Student: An exposed leucine sits amid the binding site on our target, a DUF6898 domain-containing protein from Devosiaceae. The target sequence is: MSSAGQGREVLFEFRQAGPQIRVAAIDVETGIEVVAIAPLTASETQMKNLALAKLRRRIEMDTGKGT

The starting minibinder, 86 residues long, is: PSKEEKEALAPFLIAVAKEINPGSLDSAENFKGDMSDEEIMEFLKIYASKFRGKSREERKEIIAKYVENEEIQEKILSLLEEVINQ

The predicted pose of the binder on its target:
Amino acid sequence: MSSAGQGREVLFEFRQAGPQIRVAAIDVETGIEVVAIAPLTASETQMKNLALAKLRRRIEMDTGKGT
Amino acid sequence: PSKEEKEALAPFLIAVAKEINPGSLDSAENFKGDMSDEEIMEFLKIYASKFRGKSREERKEIIAKYVENEEIQEKILSLLEEVINQ
């Protein structure tokens, strides 16, 4: 029980594309990938949270999986 | 946010994103279609940082550059304050 922190594995990839950052979030379980665009001023946490929000919606749309 | 607030937010968010990233047209992908409430709030947190440290009047001036409707301006101001103050 103790170190579970493993609900859902998500991989993040950060790539600068000119004046912006492209953040890819890939859900390991389903293979679903989304990309979020953020300004260079966004923190890593902000970028991850935006990409995660997009990923959760995409997974629901594609799989019909409730939580 | 309500449906009306979401409709008002999209044009404003696109304009602000273009102001921050003037050479980027890819930000339209972020605003395409129906964004979830979670997506909108996370997006606002990212761009609201440009408004942090500004007075309400300064924020209104910036918003007024992109939004003419005063009712929509006030709704955007309220959402920004909520995001910044959380």

How do they meet?

Tutor: The binder's third helix lies across that leucine, Leu50, while its second helix reaches the target strand carrying Ile37. All structures here are predicted, and every shift in binding is computed from them rather than measured. Each round alters the parent, the best design so far.

Student: Is N21V/D26S/N30I/E38W bad news for binding?

Tutor: Yes, it is predicted to be, so the parent stays. Binder Asn21 rests against target Gln20, Asn30 hydrogen-bonds to the backbone of target Ile37, and Glu38 forms a salt bridge with target Arg56; Asp26 has no steady partner. The variant has no reliable pose. Isoleucine and tryptophan cannot reproduce those polar links, which may explain the loss.

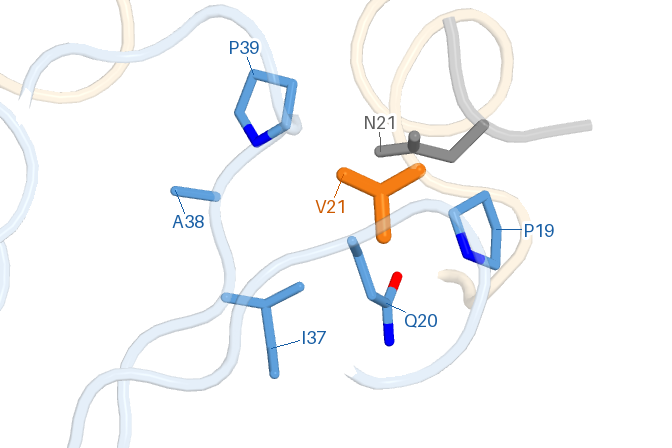
N21V overlaid on the parent's pose, with the old side chain gray, the new one orange, and target Pro19, Gln20, Ile37 and Pro39 blue. Throughout, dashed lines are the polar contacts of just the one model drawn; only those that persist from model to model count as bonds in the text.

Student: If E42A were built, would it beat the parent?

Tutor: Most likely, yes, and it becomes the parent. Binder Glu42, in the third helix, lies against target Asn49 and Leu50, whereas alanine touches only Leu50. A small, uncharged side chain probably sits more comfortably against that leucine.

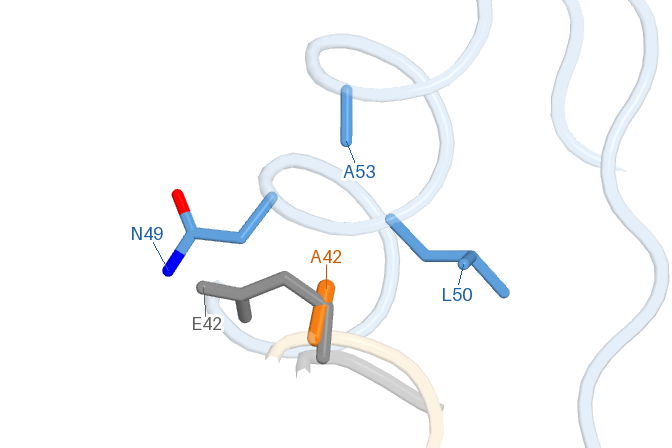
E42A beside target Asn49, Leu50 and Ala53.

Student: Is P1M a poorer binder than the parent?

Tutor: Yes, it is modelled as poorer and is dropped. Pro1, at the binder's tip, has no steady target contact, and the variant cannot be placed with confidence. The contacts don't explain this result.

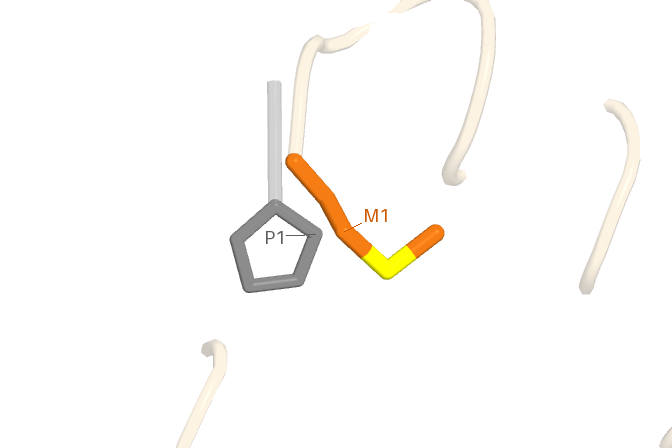
P1M, with no target residue close enough to draw.

Student: Is S24E/E39N/I46H a stronger binder?

Tutor: No, it is predicted to be far weaker. In the parent, loop residue Ser24 hydrogen-bonds to target Gln20, Glu39 pairs with target Lys54, and Ile46 nestles among target Pro39, Gln46 and Leu50. No dependable pose emerges for the variant. Losing both a charge and a hydrophobic anchor from the third helix could be responsible, but the effects can't be separated.

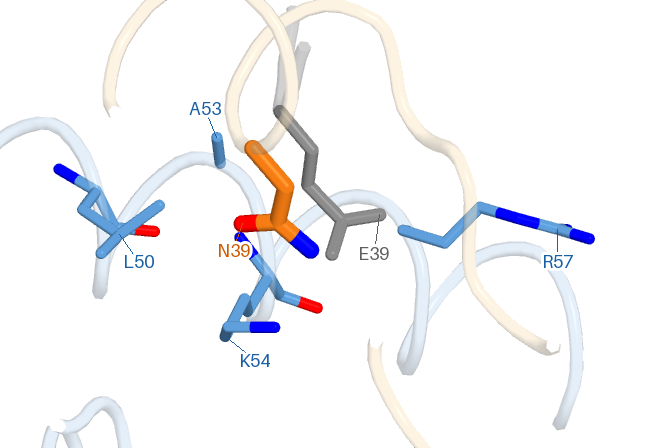
E39N overlaid on the parent's pose, near target Leu50, Ala53, Lys54 and Arg57.

Student: Is D26L bad news for binding?

Tutor: Yes, very bad news in the prediction. Asp26, in the binder's second helix, lies against target Ile37 in this parent. Leucine might seem a natural partner for isoleucine, yet the variant finds no convincing pose. The position may need a polar side chain, since target Gln20 is also nearby.

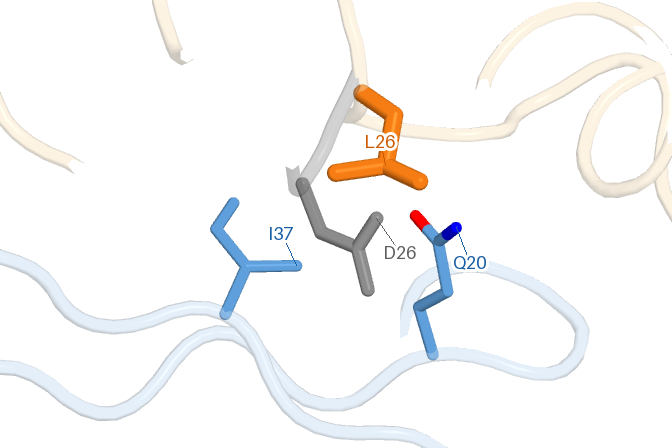
D26L beside target Gln20 and Ile37.

Student: Would I14D/N30Q/F43L, once built, beat the parent?

Tutor: Most likely, yes, and all three changes carry forward. Binder Gln30 keeps asparagine's hydrogen bond to the target's Ile37 backbone and adds packing against that residue; it still touches target Lys54, though a backbone hydrogen bond there is gone. Binder Leu43 settles against target Leu50, which phenylalanine only grazes. Position 14 has no steady contact either way, and binder Asn21 shifts from target Pro39 to Pro19. Closer fit at 30 and 43 is plausible, but no single change can be credited.

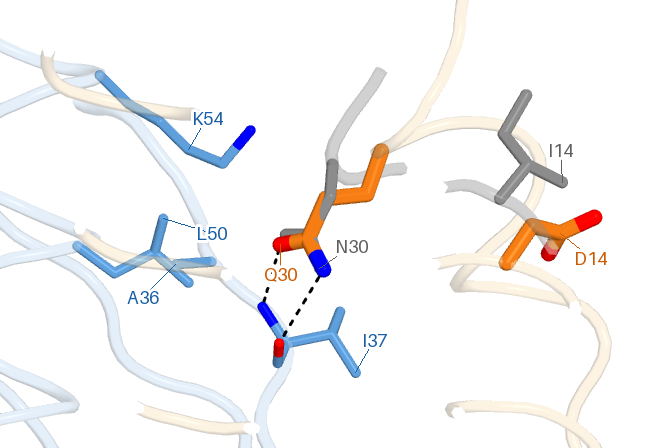
N30Q and I14D, with target Ala36, Ile37, Leu50 and Lys54.

Student: Is I20V/Q30M/S36T/E38D a poorer binder than the parent?

Tutor: Yes, it is computed to be much poorer. Binder Ile20 and Ser36 only brush target Pro39 and Arg57, respectively. Methionine lacks the amide with which Gln30 can bond to the target's Ile37 backbone, and aspartate may be too short to reach target Arg56 as Glu38 does. With no trustworthy pose, these remain inferences.

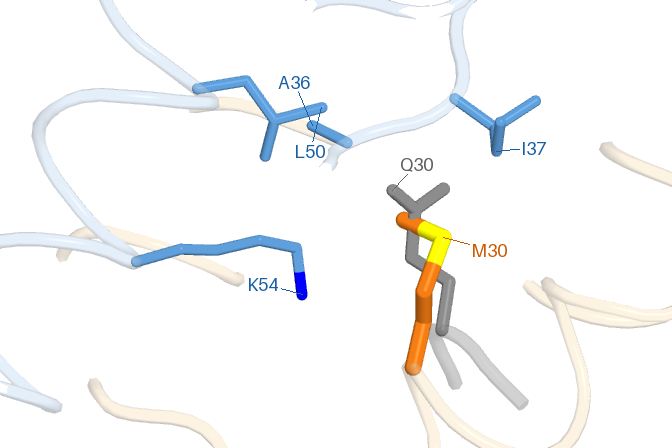
Q30M near target Ala36, Ile37, Leu50 and Lys54.

Student: Is S27V a stronger binder?

Tutor: Yes, it is predicted to be far stronger and becomes the parent. Ser27, in the binder's second helix, has no steady contact, while valine lightly touches target Gln20 and Ile37. Binder Asp26 also gains a hydrogen bond to target Gln20, and Glu39 a salt bridge to target Arg57. Valine's own contact is so light that it may work by seating the surrounding interface better.

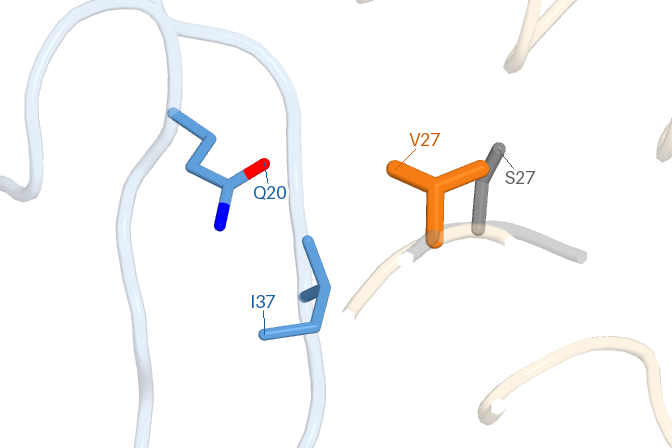
S27V beside target Gln20 and Ile37.

Student: Is P1M/I20V/D26E/K50Q bad news for binding?

Tutor: No, the prediction is good news, and all four are kept. Binder Glu26 retains aspartate's contacts with target Gln20 and Ile37 and adds a salt bridge to target Arg22, presumably through its longer reach. Binder Gln50 newly grazes target Thr41, Val20 brushes target Pro39 as isoleucine does, and Met1 has no steady contact. The bridge is an appealing explanation, though it isn't isolated. P1M loses on its own, so being kept doesn't show that a change helps.

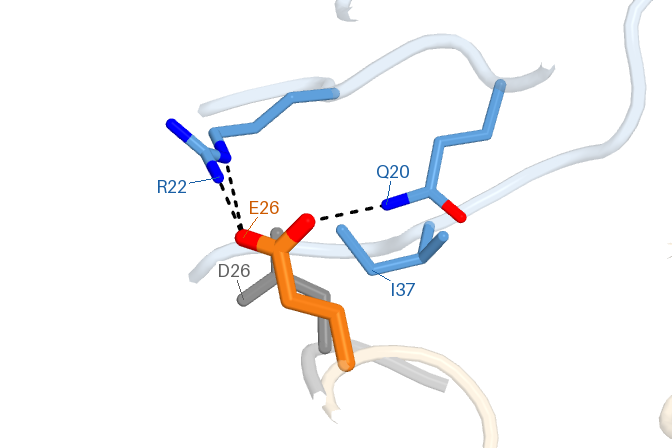
D26E with target Gln20, Arg22 and Ile37.

Student: Assuming K32E were built, would it beat the parent?

Tutor: Probably not; they are expected to be about even, so Lys32 stays. Neither side chain at this binder loop position holds a target contact, which may be why reversing the charge matters little.

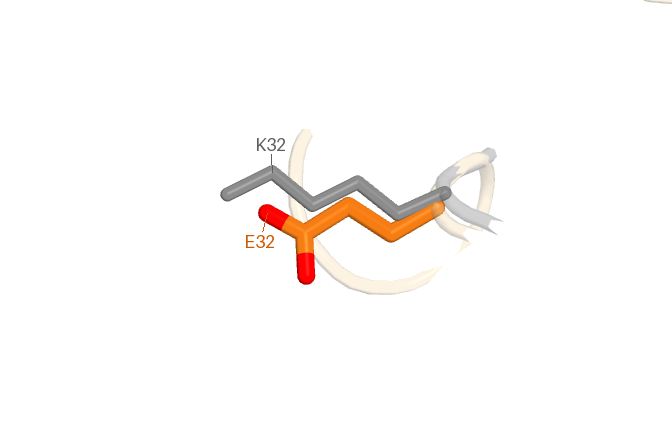
K32E, with no target residue within drawing range.

Student: Does S24A/E39L/L43D/K45H bind more poorly than the parent?

Tutor: Yes, far more poorly as modelled, and its placement is uncertain. The binder gives up the Ser24 hydroxyl that can bond to target Gln20 and the Glu39 charge that pairs with target Lys54. Aspartate at 43 would also press a charge against target Leu50, which is probably costly. Binder Lys45 has a backbone hydrogen bond with target Gln46, so its replacement is harder to interpret.

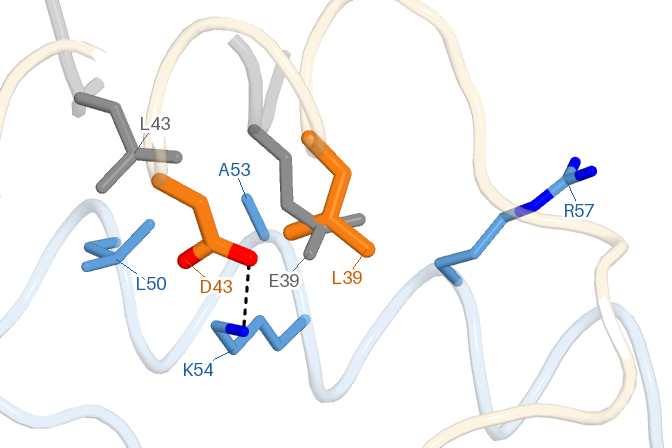
E39L and L43D near target Leu50, Ala53, Lys54 and Arg57.

Student: Is K75E a stronger binder?

Tutor: No, it is predicted to bind about as well, and the parent stays. Position 75, in the binder's fifth helix, makes no steady target contact as either lysine or glutamate.

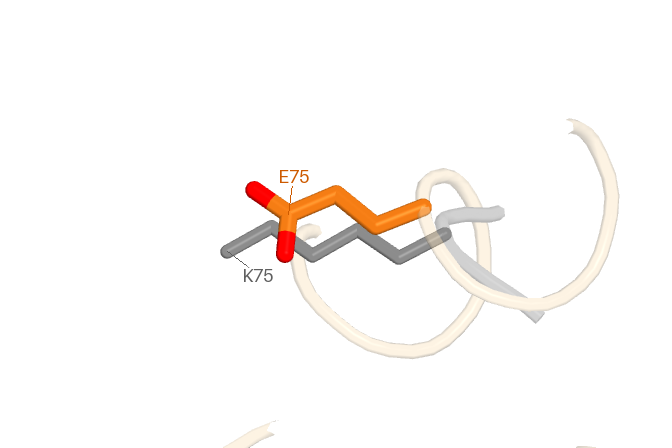
K75E, with no target residue near enough to show.

Student: Is Q30R/E38Q/Q50S bad news for binding?

Tutor: Yes, computed binding falls a long way, and no clear pose remains. Binder Gln30 lies against target Ile37 and Lys54, so arginine might crowd the site or repel the lysine. Neutral glutamine at 38 cannot keep the salt bridge to target Arg56. Binder Gln50 has only a glancing contact with target Thr41 to lose.

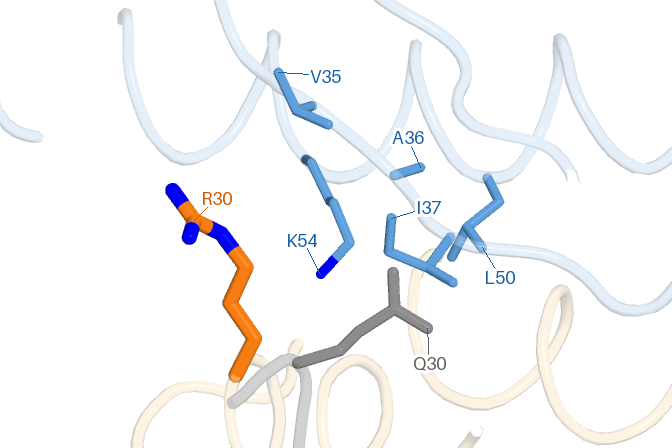
Q30R overlaid on the parent's pose, near target Val35, Ile37, Leu50 and Lys54.

Student: If N21L/E26L/I46W were built, would it beat the parent?

Tutor: Probably not; it is expected to fall far short. Binder Asn21 now hydrogen-bonds to the backbone of target Pro19, and Glu26 engages target Gln20 and Arg22; leucine side chains can do neither job. Binder Ile46 fits among the target's Pro39, Ala42, Gln46 and Leu50, where tryptophan may be too bulky. There is no reliable pose to check this against.

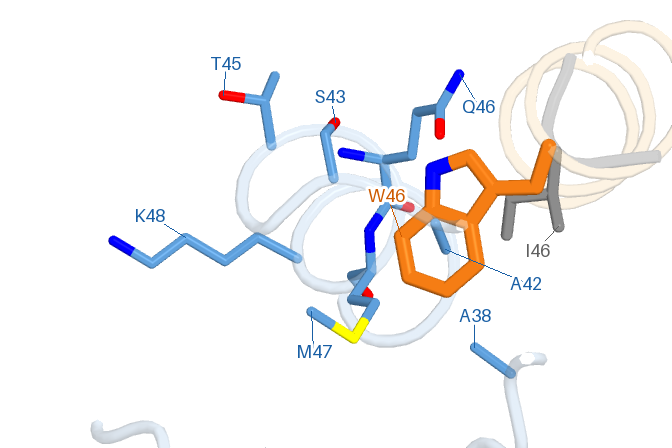
I46W overlaid on the parent's pose, near target Ala38, Ala42, Gln46 and Met47.

Student: Is Y47K a poorer binder than the parent?

Tutor: Yes, far poorer by prediction. Tyr47, in the binder's third helix, rests on target Pro39, and with lysine the complex has no well-defined pose. Aromatic rings stack well on proline, and a flexible, charged chain is probably a poor substitute.

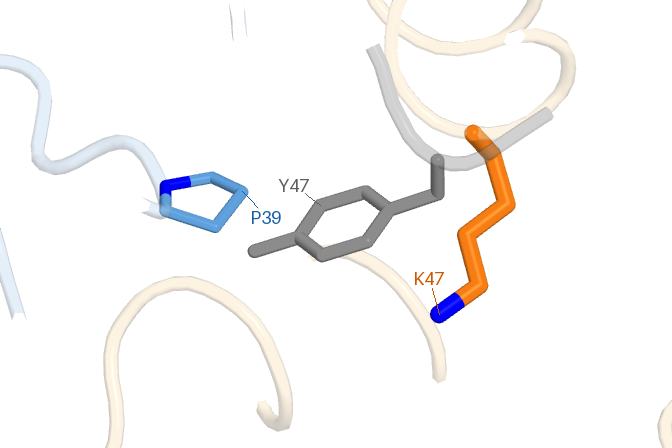
Y47K beside target Pro39.

Student: Is A42L a stronger binder?

Tutor: No, it is modelled as weaker. Leucine touches target Asn49 as well as Leu50, and binder Ser49 gains a hydrogen bond to target Thr41. But binder Lys45 loses its backbone bond with target Gln46, Glu38 stops packing against target Arg56, and Asn21 trades its hydrogen bond to target Pro19 for simple contact. Both glutamate and leucine trail alanine here, suggesting that extra bulk disturbs the fit elsewhere.

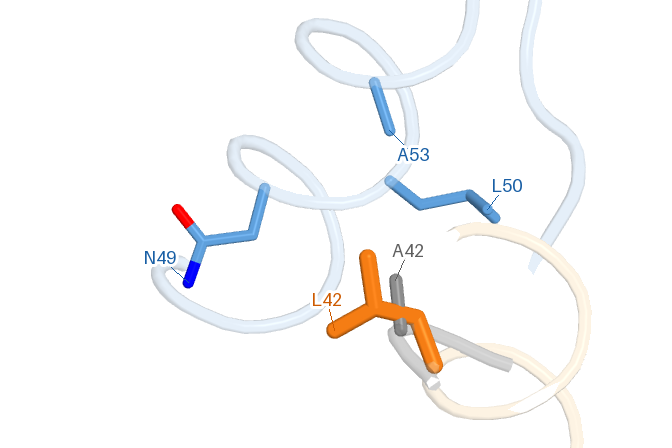
A42L beside target Asn49, Leu50 and Ala53.

Student: Which design comes out best?

Tutor: The one carrying P1M/I14D/I20V/D26E/S27V/N30Q/E42A/F43L/K50Q. It is predicted to bind far better than the start, with a confidently modelled interface. Its sequence is: MSKEEKEALAPFLDAVAKEVNPGSLEVAEQFKGDMSDEEIMALLKIYASQFRGKSREERKEIIAKYVENEEIQEKILSLLEEVINQ

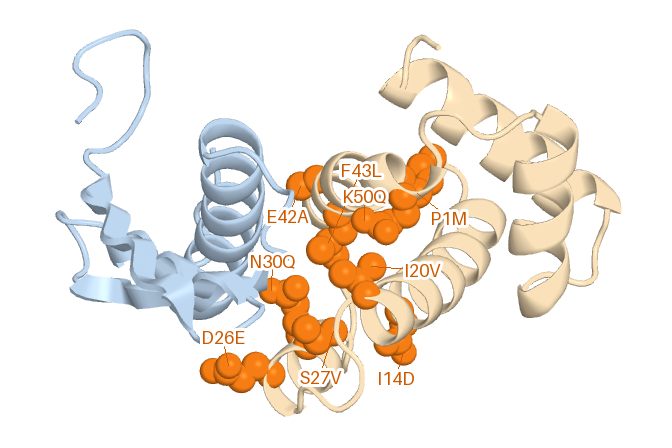
The final complex, with the target pale blue, the binder pale orange, and side chains that differ from the start as orange spheres.

Student: What does this target want from a binder?

Tutor: The predictions favor a closely fitted hydrophobic face over target Leu50 and Pro39. On the binder, that means small Ala42, aliphatic Leu43 and Ile46, and aromatic Tyr47. Beside the target's strands, they favor valine at 27, glutamate at 26 for target Gln20 and Arg22, and an amide at 30 for the backbone of target Ile37. Binder Asn21 and Ser24 add hydrogen bonds, while acidic Glu38 and Glu39 meet target Arg56 and Lys54.

Single changes argue against bulk at 42, leucine at 26 and lysine at 47. Grouped changes suggest, less directly, avoiding charge at 43, large rings at 46, and loss of the amide at 30 or the glutamates at 38 and 39.